The target is the methanogenesis regulatory histidine kinase FilI from Methanothrix harundinacea.

Target sequence: RDRLLSASAAASYSLLVNYDIDQIIIDVLQLLGEAVEADRAYIFENQTVDGEVLMSQRYEWTKGEVEPQINNPVLQSLPYHPDSSTFYEIISRGRPYVGLVKDLPESERAYLAPQGIVSILIVPIFVEDRLWGFIGFDDCHRERFWSNGEISVLQVAAGSIGGAFIR

Starting nanobody, numbered sequentially along the chain: DVQLVESGGGLVQPGGSLRLSCAASGFTFSRYHMGWFRQAPGKEREFIGVISMSGGSTWYEVSEKGRFTISRDNSKNTLYLQMNSLRPEDTAVYYCAASKYYTDWFEYDYWGQGTLVTVSS

Here is the predicted structure of the unmutated complex.
Amino acid sequence: RDRLLSASAAASYSLLVNYDIDQIIIDVLQLLGEAVEADRAYIFENQTVDGEVLMSQRYEWTKGEVEPQINNPVLQSLPYHPDSSTFYEIISRGRPYVGLVKDLPESERAYLAPQGIVSILIVPIFVEDRLWGFIGFDDCHRERFWSNGEISVLQVAAGSIGGAFIR
Amino acid sequence: DVQLVESGGGLVQPGGSLRLSCAASGFTFSRYHMGWFRQAPGKEREFIGVISMSGGSTWYEVSEKGRFTISRDNSKNTLYLQMNSLRPEDTAVYYCAASKYYTDWFEYDYWGQGTLVTVSS
Repeated sequence: RDRLLSASAAASYSLLVNYDIDQIIIDVLQLLGEAVEADRAYIFENQTVDGEVLMSQRYEWTKGEVEPQINNPVLQSLPYHPDSSTFYEIISRGRPYVGLVKDLPESERAYLAPQGIVSILIVPIFVEDRLWGFIGFDDCHRERFWSNGEISVLQVAAGSIGGAFIR
Repeated sequence: DVQLVESGGGLVQPGGSLRLSCAASGFTFSRYHMGWFRQAPGKEREFIGVISMSGGSTWYEVSEKGRFTISRDNSKNTLYLQMNSLRPEDTAVYYCAASKYYTDWFEYDYWGQGTLVTVSS
């Protein structure tokens, strides 16, 4: 618990004092991912194309030998599938999205399960009251419960990341 | 028309056991994680634990682990809470709830009306 609070504070400070955003974001993902004992941490950015919101993975940190997904073309310009999933509705309202991958709708399992993900936590990132994208955490080994305390601290970290993207 | 109906509450002596049931209708029970909550008079609603859609994974609030067991039977659309070693402080209205997510965080989509458990000599 205190490790995650300390990691979130350190991440917020790094985002304030450094201007090499790409490297700092990767360092922040490592710090948070290690603190929550995740196998993968990542950031997706949204893009609106002809009125449709699409998501693309921009940053990633992986633990040890976990397979990286940063070059997976399936994770670029990916639609949210709002007609078969409530994912966009949930995160656009500022709510985390969490679950066991085996229990998620097929539209989401199709791209999550091949990545080896067992449990997932998604926290939205807002910039100027817009859903800019999200930060996500994968557990590739456990059916993991994500507590309110963990989620709340990660929501604060997501706000700091959003602030850095304004700059 | 969605319904969650708890049953099995009542008066029980300290040290006793009760098994609560939650009968679900009006939605696809096997596509929801299920949780148990309780609310003692004058207190805020308290999370007890959650069980995954398949029943393969459970999580319990630390103070309740070891005394309470959550289970489900998807063929009968029923959720259960087995409570053992009951204490007077377990006196509360017990609620079942359904969520698309395996967490204590989200507002649950559906709630039952509750069943009263009284633990008293």

All structures and binding effects here are model predictions, so experiments might show something different.

The first variant carries Val50Gly in the nanobody's CDR2, where valine rests against the target's Phe145. The complex is predicted to hold together far less tightly than that of the starting design, which remains the parent sequence. No reliable binding pose emerges. Glycine has no side chain to offer the ring, and it may also loosen the local backbone.

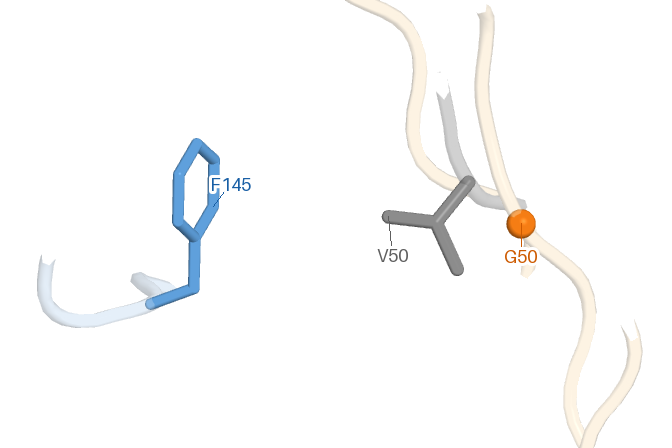
Val50Gly beside Phe145, with the old side chain in gray, the new residue in orange and the target in blue. In every panel, a dashed line is a polar contact in that particular model; the text goes by what most predictions agree on, which may be fewer bonds.

His33Lys replaces a CDR1 histidine that touches the target's Asp103. With the parent sequence as the baseline, the mutation sharply lowers predicted affinity and is dropped. The binder cannot be placed with confidence. Lysine could in principle pair with aspartate, but the compact histidine ring may matter more here than a positive charge.

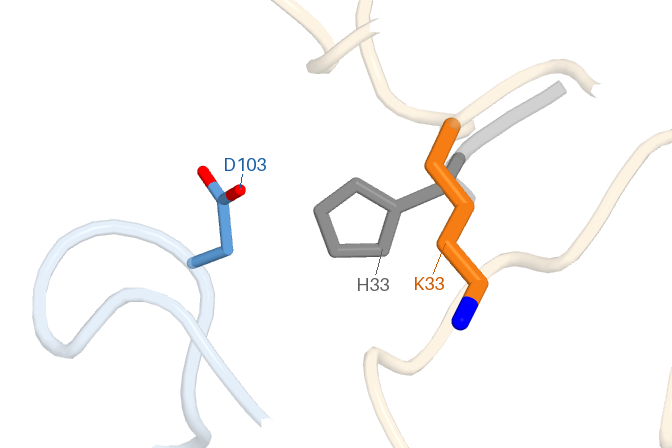
His33Lys with the target's Asp103.

Val50Phe puts an aromatic ring in place of the valine next to the target's Phe145. In the modelled complex, this variant binds about as favorably as the parent sequence, which is retained. Phenylalanine keeps the Phe145 contact. Elsewhere, new hydrogen bonds from the binder's His33 and Ser52 may be offset by lost packing at its Met53 and Tyr101.

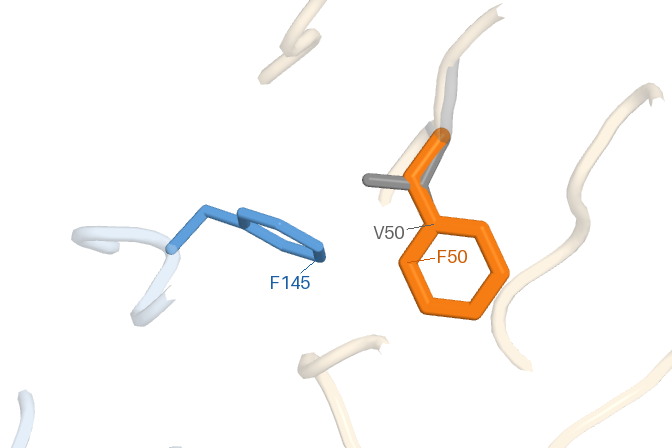
Val50Phe with the target's Phe145, the parent overlaid on the new pose.

Val50Ala trims that same valine, against the target's Phe145, to a methyl group. Our model estimates that this boosts binding, and Ala50 enters the parent sequence. Alanine still reaches Phe145, and the binder's Tyr102 gains a contact with the target's Arg144. A methyl may preserve packing while letting neighbors settle, though the contacts do not fully explain why it beats both valine and phenylalanine.

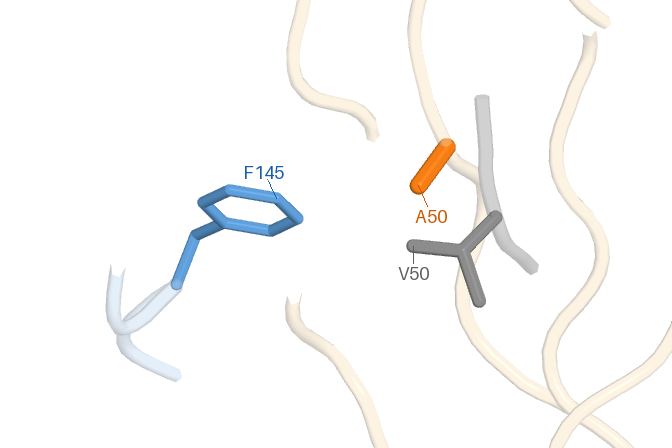
Val50Ala with the target's Phe145.

In CDR3, Thr103Ser alters a threonine that lies against the target's Val98 and hydrogen-bonds to the backbone of its Trp146. Once the mutation is introduced, the predicted interaction weakens greatly, so threonine stays. The resulting pose is uncertain. Serine keeps the hydroxyl, which suggests that threonine's methyl branch is needed for packing or for aiming the hydrogen bond.

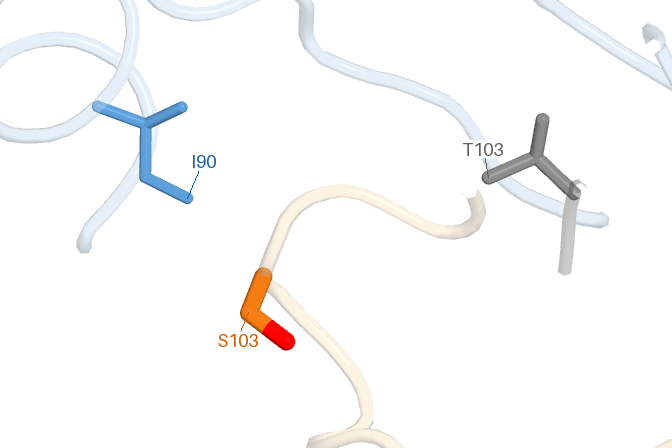
Thr103Ser with the target's Ile90, the parent overlaid on the new pose.

Tyr102Met removes a CDR3 ring that touches the target's Leu100, Arg144 and Phe145. This variant is expected to leave the binder much less able to bind, and it is set aside. The model finds no convincing arrangement for the pair. Methionine is hydrophobic, but its flexible chain probably cannot replace a broad, flat surface.

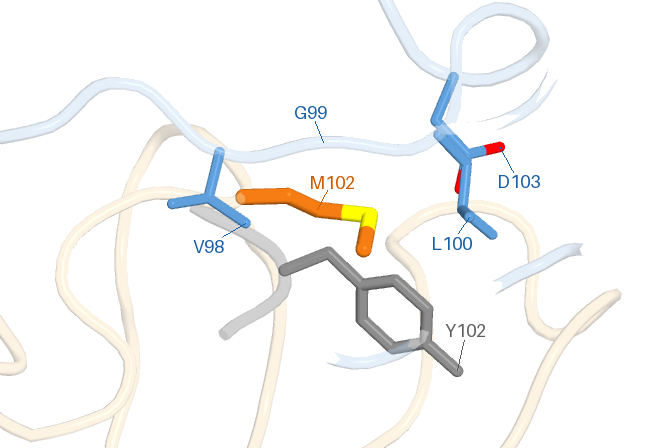
Tyr102Met with the target's Val98, Leu100 and Asp103, the parent overlaid on the new pose.

Asp104Ser changes a CDR3 aspartate that sits against the target's Phe145, Ser147 and Asn148 and hydrogen-bonds to the Asn148 backbone. The computed complex is far less tight than the parent's, so aspartate is kept. No dependable pose is found. Serine is shorter and uncharged, and may be a poor partner for that backbone.

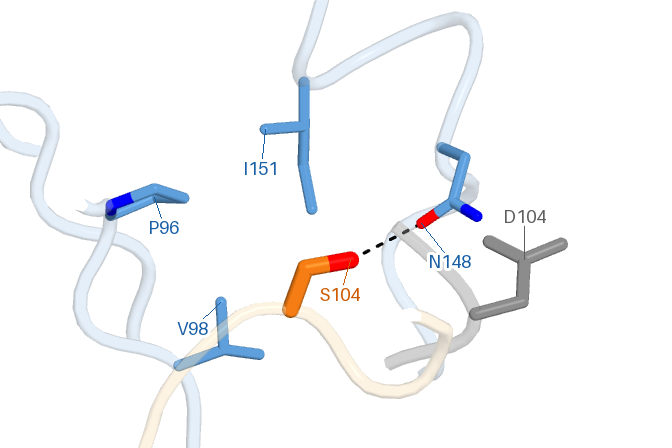
Asp104Ser with the target's Pro96, Val98, Asn148 and Ile151, the parent overlaid on the new pose.

Asp104Glu lengthens the same acidic side chain, which bonds to the backbone of the target's Asn148. Relative to the parent sequence, it lowers predicted affinity steeply and is discarded. The binding geometry is again unresolved. Charge alone appears insufficient, and the carboxylate probably has to sit at aspartate's reach.

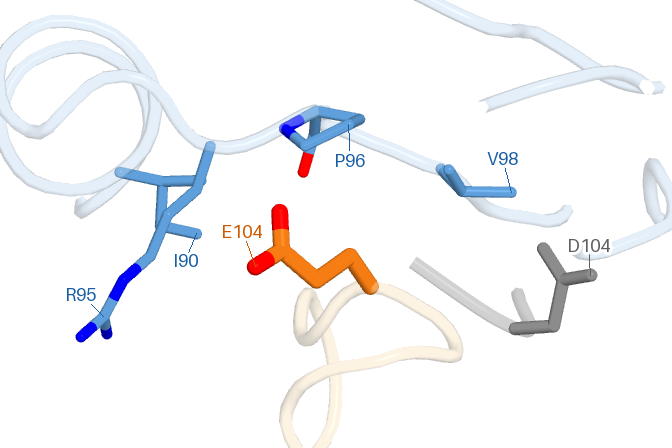
Asp104Glu with the target's Ile90, Arg95, Pro96 and Val98, the parent overlaid on the new pose.

Tyr102Trp enlarges the ring that meets the target's Leu100, Arg144 and Phe145. In the modelled complex, the variant binds more favorably, and it becomes the parent sequence. Tryptophan gives up Arg144 but keeps Leu100 and Phe145, and adds a hydrogen bond to the backbone of the target's Glu143. The indole likely helps by combining a wide aromatic face with an NH donor.

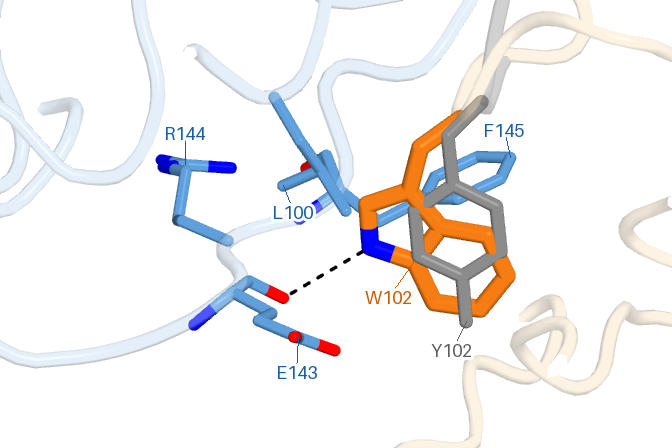
Tyr102Trp with the target's Leu100, Glu143, Arg144 and Phe145.

Trp105Tyr exchanges a CDR3 tryptophan lying among the target's Pro96, Asn148, Ile151 and Gln155. The model estimates a gain in binding, and Tyr105 is carried forward. Tyrosine keeps those neighbors and hydrogen-bonds to Gln155, while the binder's Tyr101 gains a hydrogen bond to the target's Arg95. A ring with a polar tip seems well matched to this partly hydrophobic, partly polar helix surface.

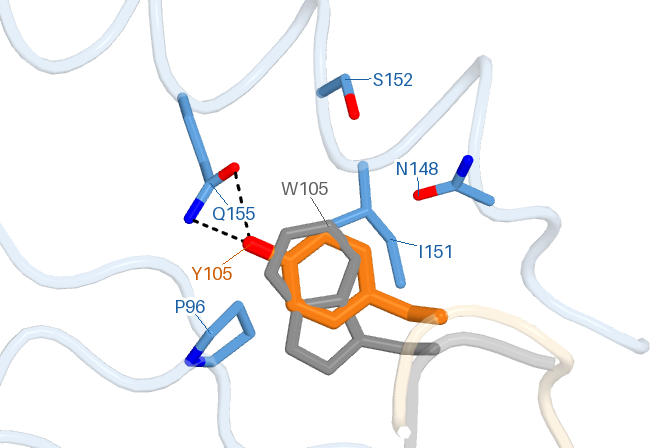
Trp105Tyr with the target's Pro96, Asn148, Ile151 and Gln155.

Tyr105Leu puts an aliphatic side chain in place of the tyrosine bonded to the target's Gln155. With leucine introduced, the predicted interaction weakens greatly, and tyrosine stays. Leucine still touches the target's Pro96, Asn148 and Ile151 but no longer reaches Gln155, and the binder's Ala50 parts from the target's Phe145. Since tryptophan also serves here without that hydrogen bond, the ring's size and reach probably matter too.

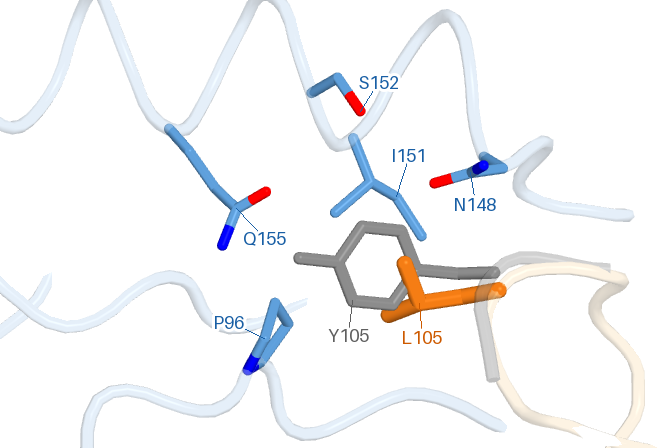
Tyr105Leu with the target's Pro96, Asn148, Ile151 and Gln155.

Thr103Lys brings a long, positive side chain to where threonine meets the target's Val98 and Trp146 backbone. The variant is predicted to be far less able to bind and is not kept. It yields no trustworthy pose. Lysine likely fits poorly where a short residue lies close to the target's main chain.

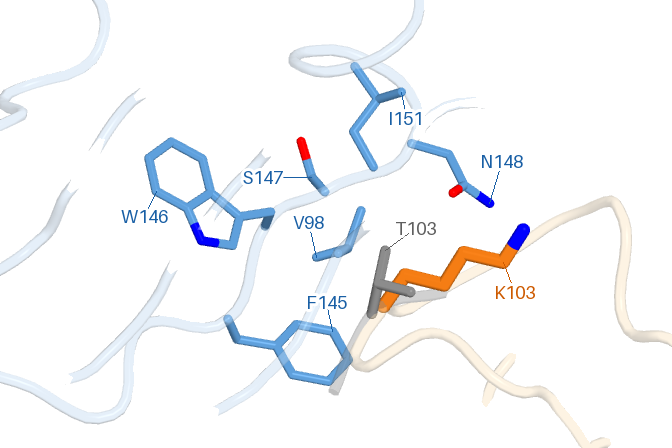
Thr103Lys with the target's Val98, Phe145, Trp146 and Asn148.

Met53Asp changes a CDR2 methionine that touches the target's Asp103 in the current parent. The complex is predicted to be tighter, so Asp53 joins the parent sequence. The new carboxylate forms a salt bridge with the target's Lys102. It also lies near the like charge of Asp103, but the attraction apparently outweighs that repulsion.

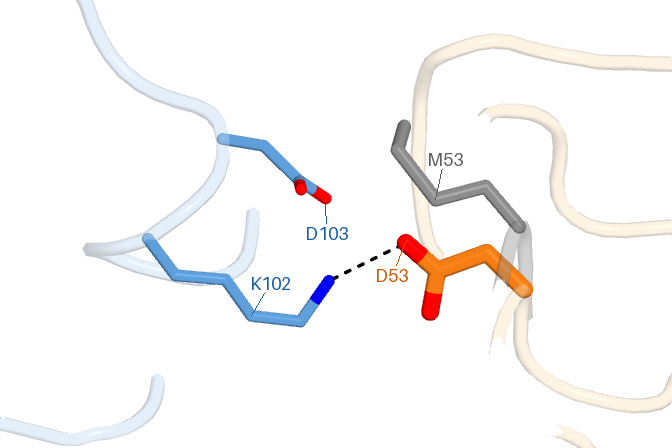
Met53Asp with the target's Lys102 and Asp103.

Trp59Tyr+Phe106Tyr alters a CDR2 tryptophan resting on the target's Phe145 and Ser147, and a CDR3 phenylalanine resting on its Arg95 and Val98. Against the parent sequence, the pair raises predicted affinity slightly, and both mutations are kept. Each tyrosine preserves the earlier packing, and Tyr106 adds hydrogen bonds to the target's backbone at Pro96 and Val98. Those bonds may contribute, but the gain cannot be assigned to either mutation alone.

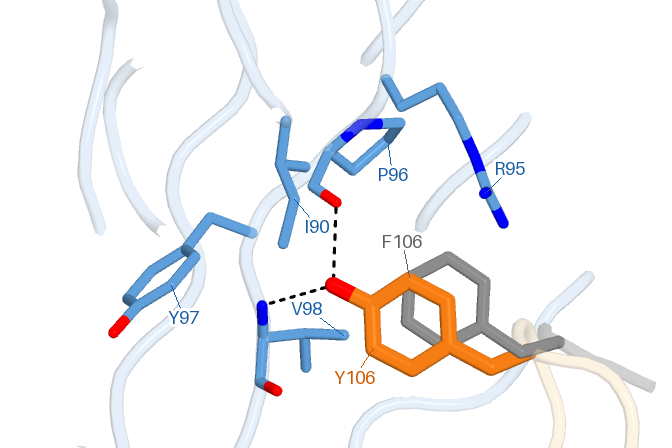
Phe106Tyr with the target's Arg95, Pro96, Tyr97 and Val98.

Trp102Lys replaces the indole that covers the target's Leu100, Glu143 and Phe145 and bonds to the Glu143 backbone. In the computed complex, this variant binds far less favorably, leaving the parent sequence unchanged. Its placement is unreliable. As with methionine, a flexible chain seems unable to stand in for a ring, even with an acidic target residue nearby.

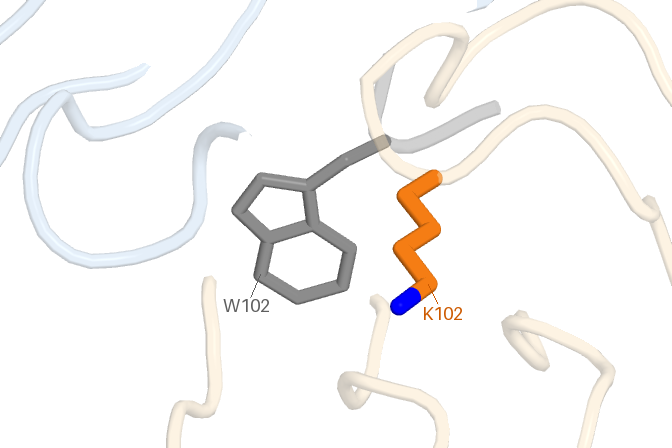
Trp102Lys with the parent overlaid on the new pose and no target residue near enough to draw.

Thr103Met sets a longer, nonpolar side chain where threonine touches the target's Val98 and bonds to its Trp146 backbone. Our model estimates that binding is greatly diminished, and threonine is retained. No clear pose results. Taken with serine and lysine, this suggests that the site needs threonine's combination of short length, branching and a hydroxyl.

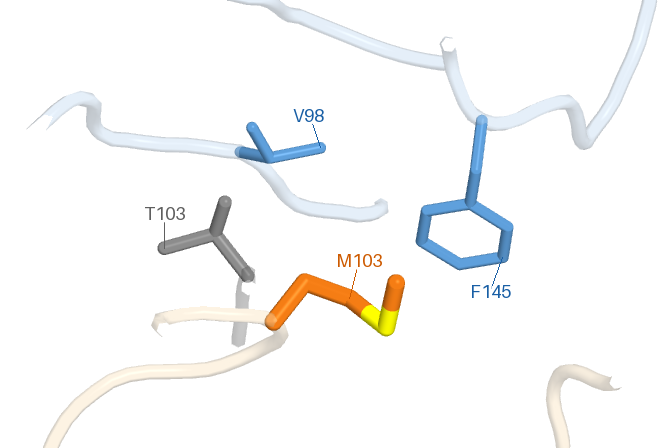
Thr103Met with the target's Val98 and Phe145, the parent overlaid on the new pose.

Tyr59Val shrinks the CDR2 residue that spans the target's Phe145 and Ser147. Once valine is in place, the predicted interaction probably weakens, so the parent sequence stands. Valine keeps Phe145 but loses Ser147, and the binder's Asp104 loses its packing against the target's Asn148. A ring may simply cover more of this loop.

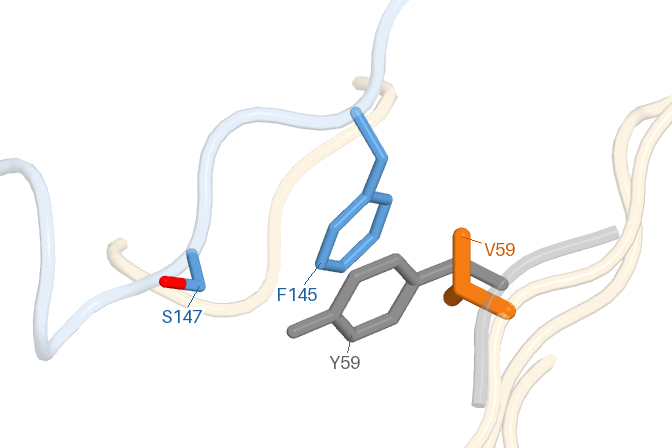
Tyr59Val with the target's Phe145 and Ser147.

Tyr105Asp+Tyr106Phe changes adjacent tyrosines. The first touches the target's Pro96, Asn148 and Ile151 and bonds to its Gln155, while the second bonds to its backbone at Pro96 and Val98. The variant is expected to be much less able to bind, and neither mutation is kept. The model cannot settle on a pose. Earlier parents tolerate Phe106, so trading the ring at 105 for a charge is the likelier cause, though no variant isolates it.

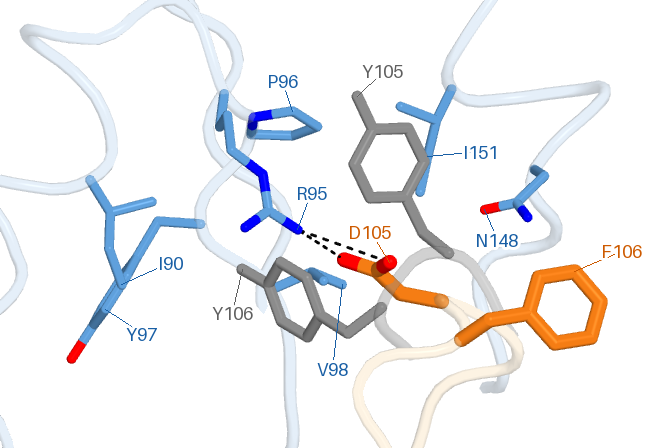
Tyr105Asp+Tyr106Phe with the target's Arg95, Pro96, Val98, Asn148 and Ile151.

The best design of the series carries Val50Ala+Met53Asp+Trp59Tyr+Tyr102Trp+Trp105Tyr+Phe106Tyr and is predicted to bind far better than the starting nanobody, with a confidently modelled interface.

Its sequence: DVQLVESGGGLVQPGGSLRLSCAASGFTFSRYHMGWFRQAPGKEREFIGAISDSGGSTYYEVSEKGRFTISRDNSKNTLYLQMNSLRPEDTAVYYCAASKYWTDYYEYDYWGQGTLVTVSS

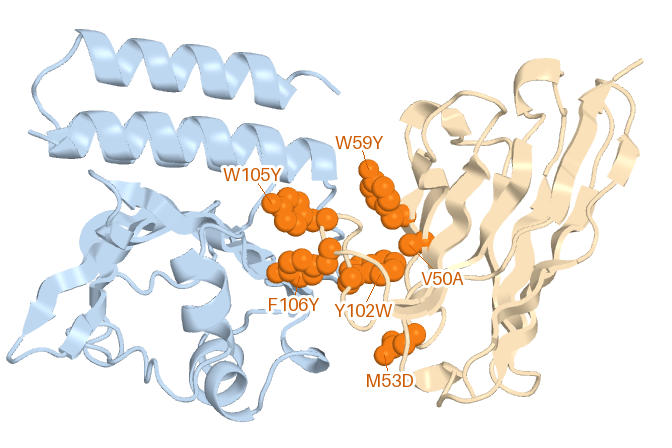
The whole final complex, with the target in pale blue, the binder in pale orange and the side chains that differ from the start as orange spheres.

The predictions favor a binder whose CDR3 carries most of the interface, pairing aromatic packing with hydrogen bonds to the target's backbone. Binder position 102 does best with tryptophan over the target's Leu100 and Phe145, and position 105 with a tyrosine reaching the target's Gln155. Between them, the binder's Thr103 and Asp104 hold the backbone of a target loop and accept none of the replacements tried, even close relatives. Tyrosines at binder positions 59 and 106 are slightly favored as a pair.

Outside CDR3, the predictions favor surrounding the target's Phe145 with the binder's framework Phe47, an alanine at 50 and probably a ring at 59. They also favor the binder's His33 facing the target's Asp103, and an aspartate at 53 facing the target's Lys102. The binder changes to avoid are glycine at 50, lysine at 33, any departure from threonine and aspartate at 103 and 104, and nonaromatic side chains at 102 or 105.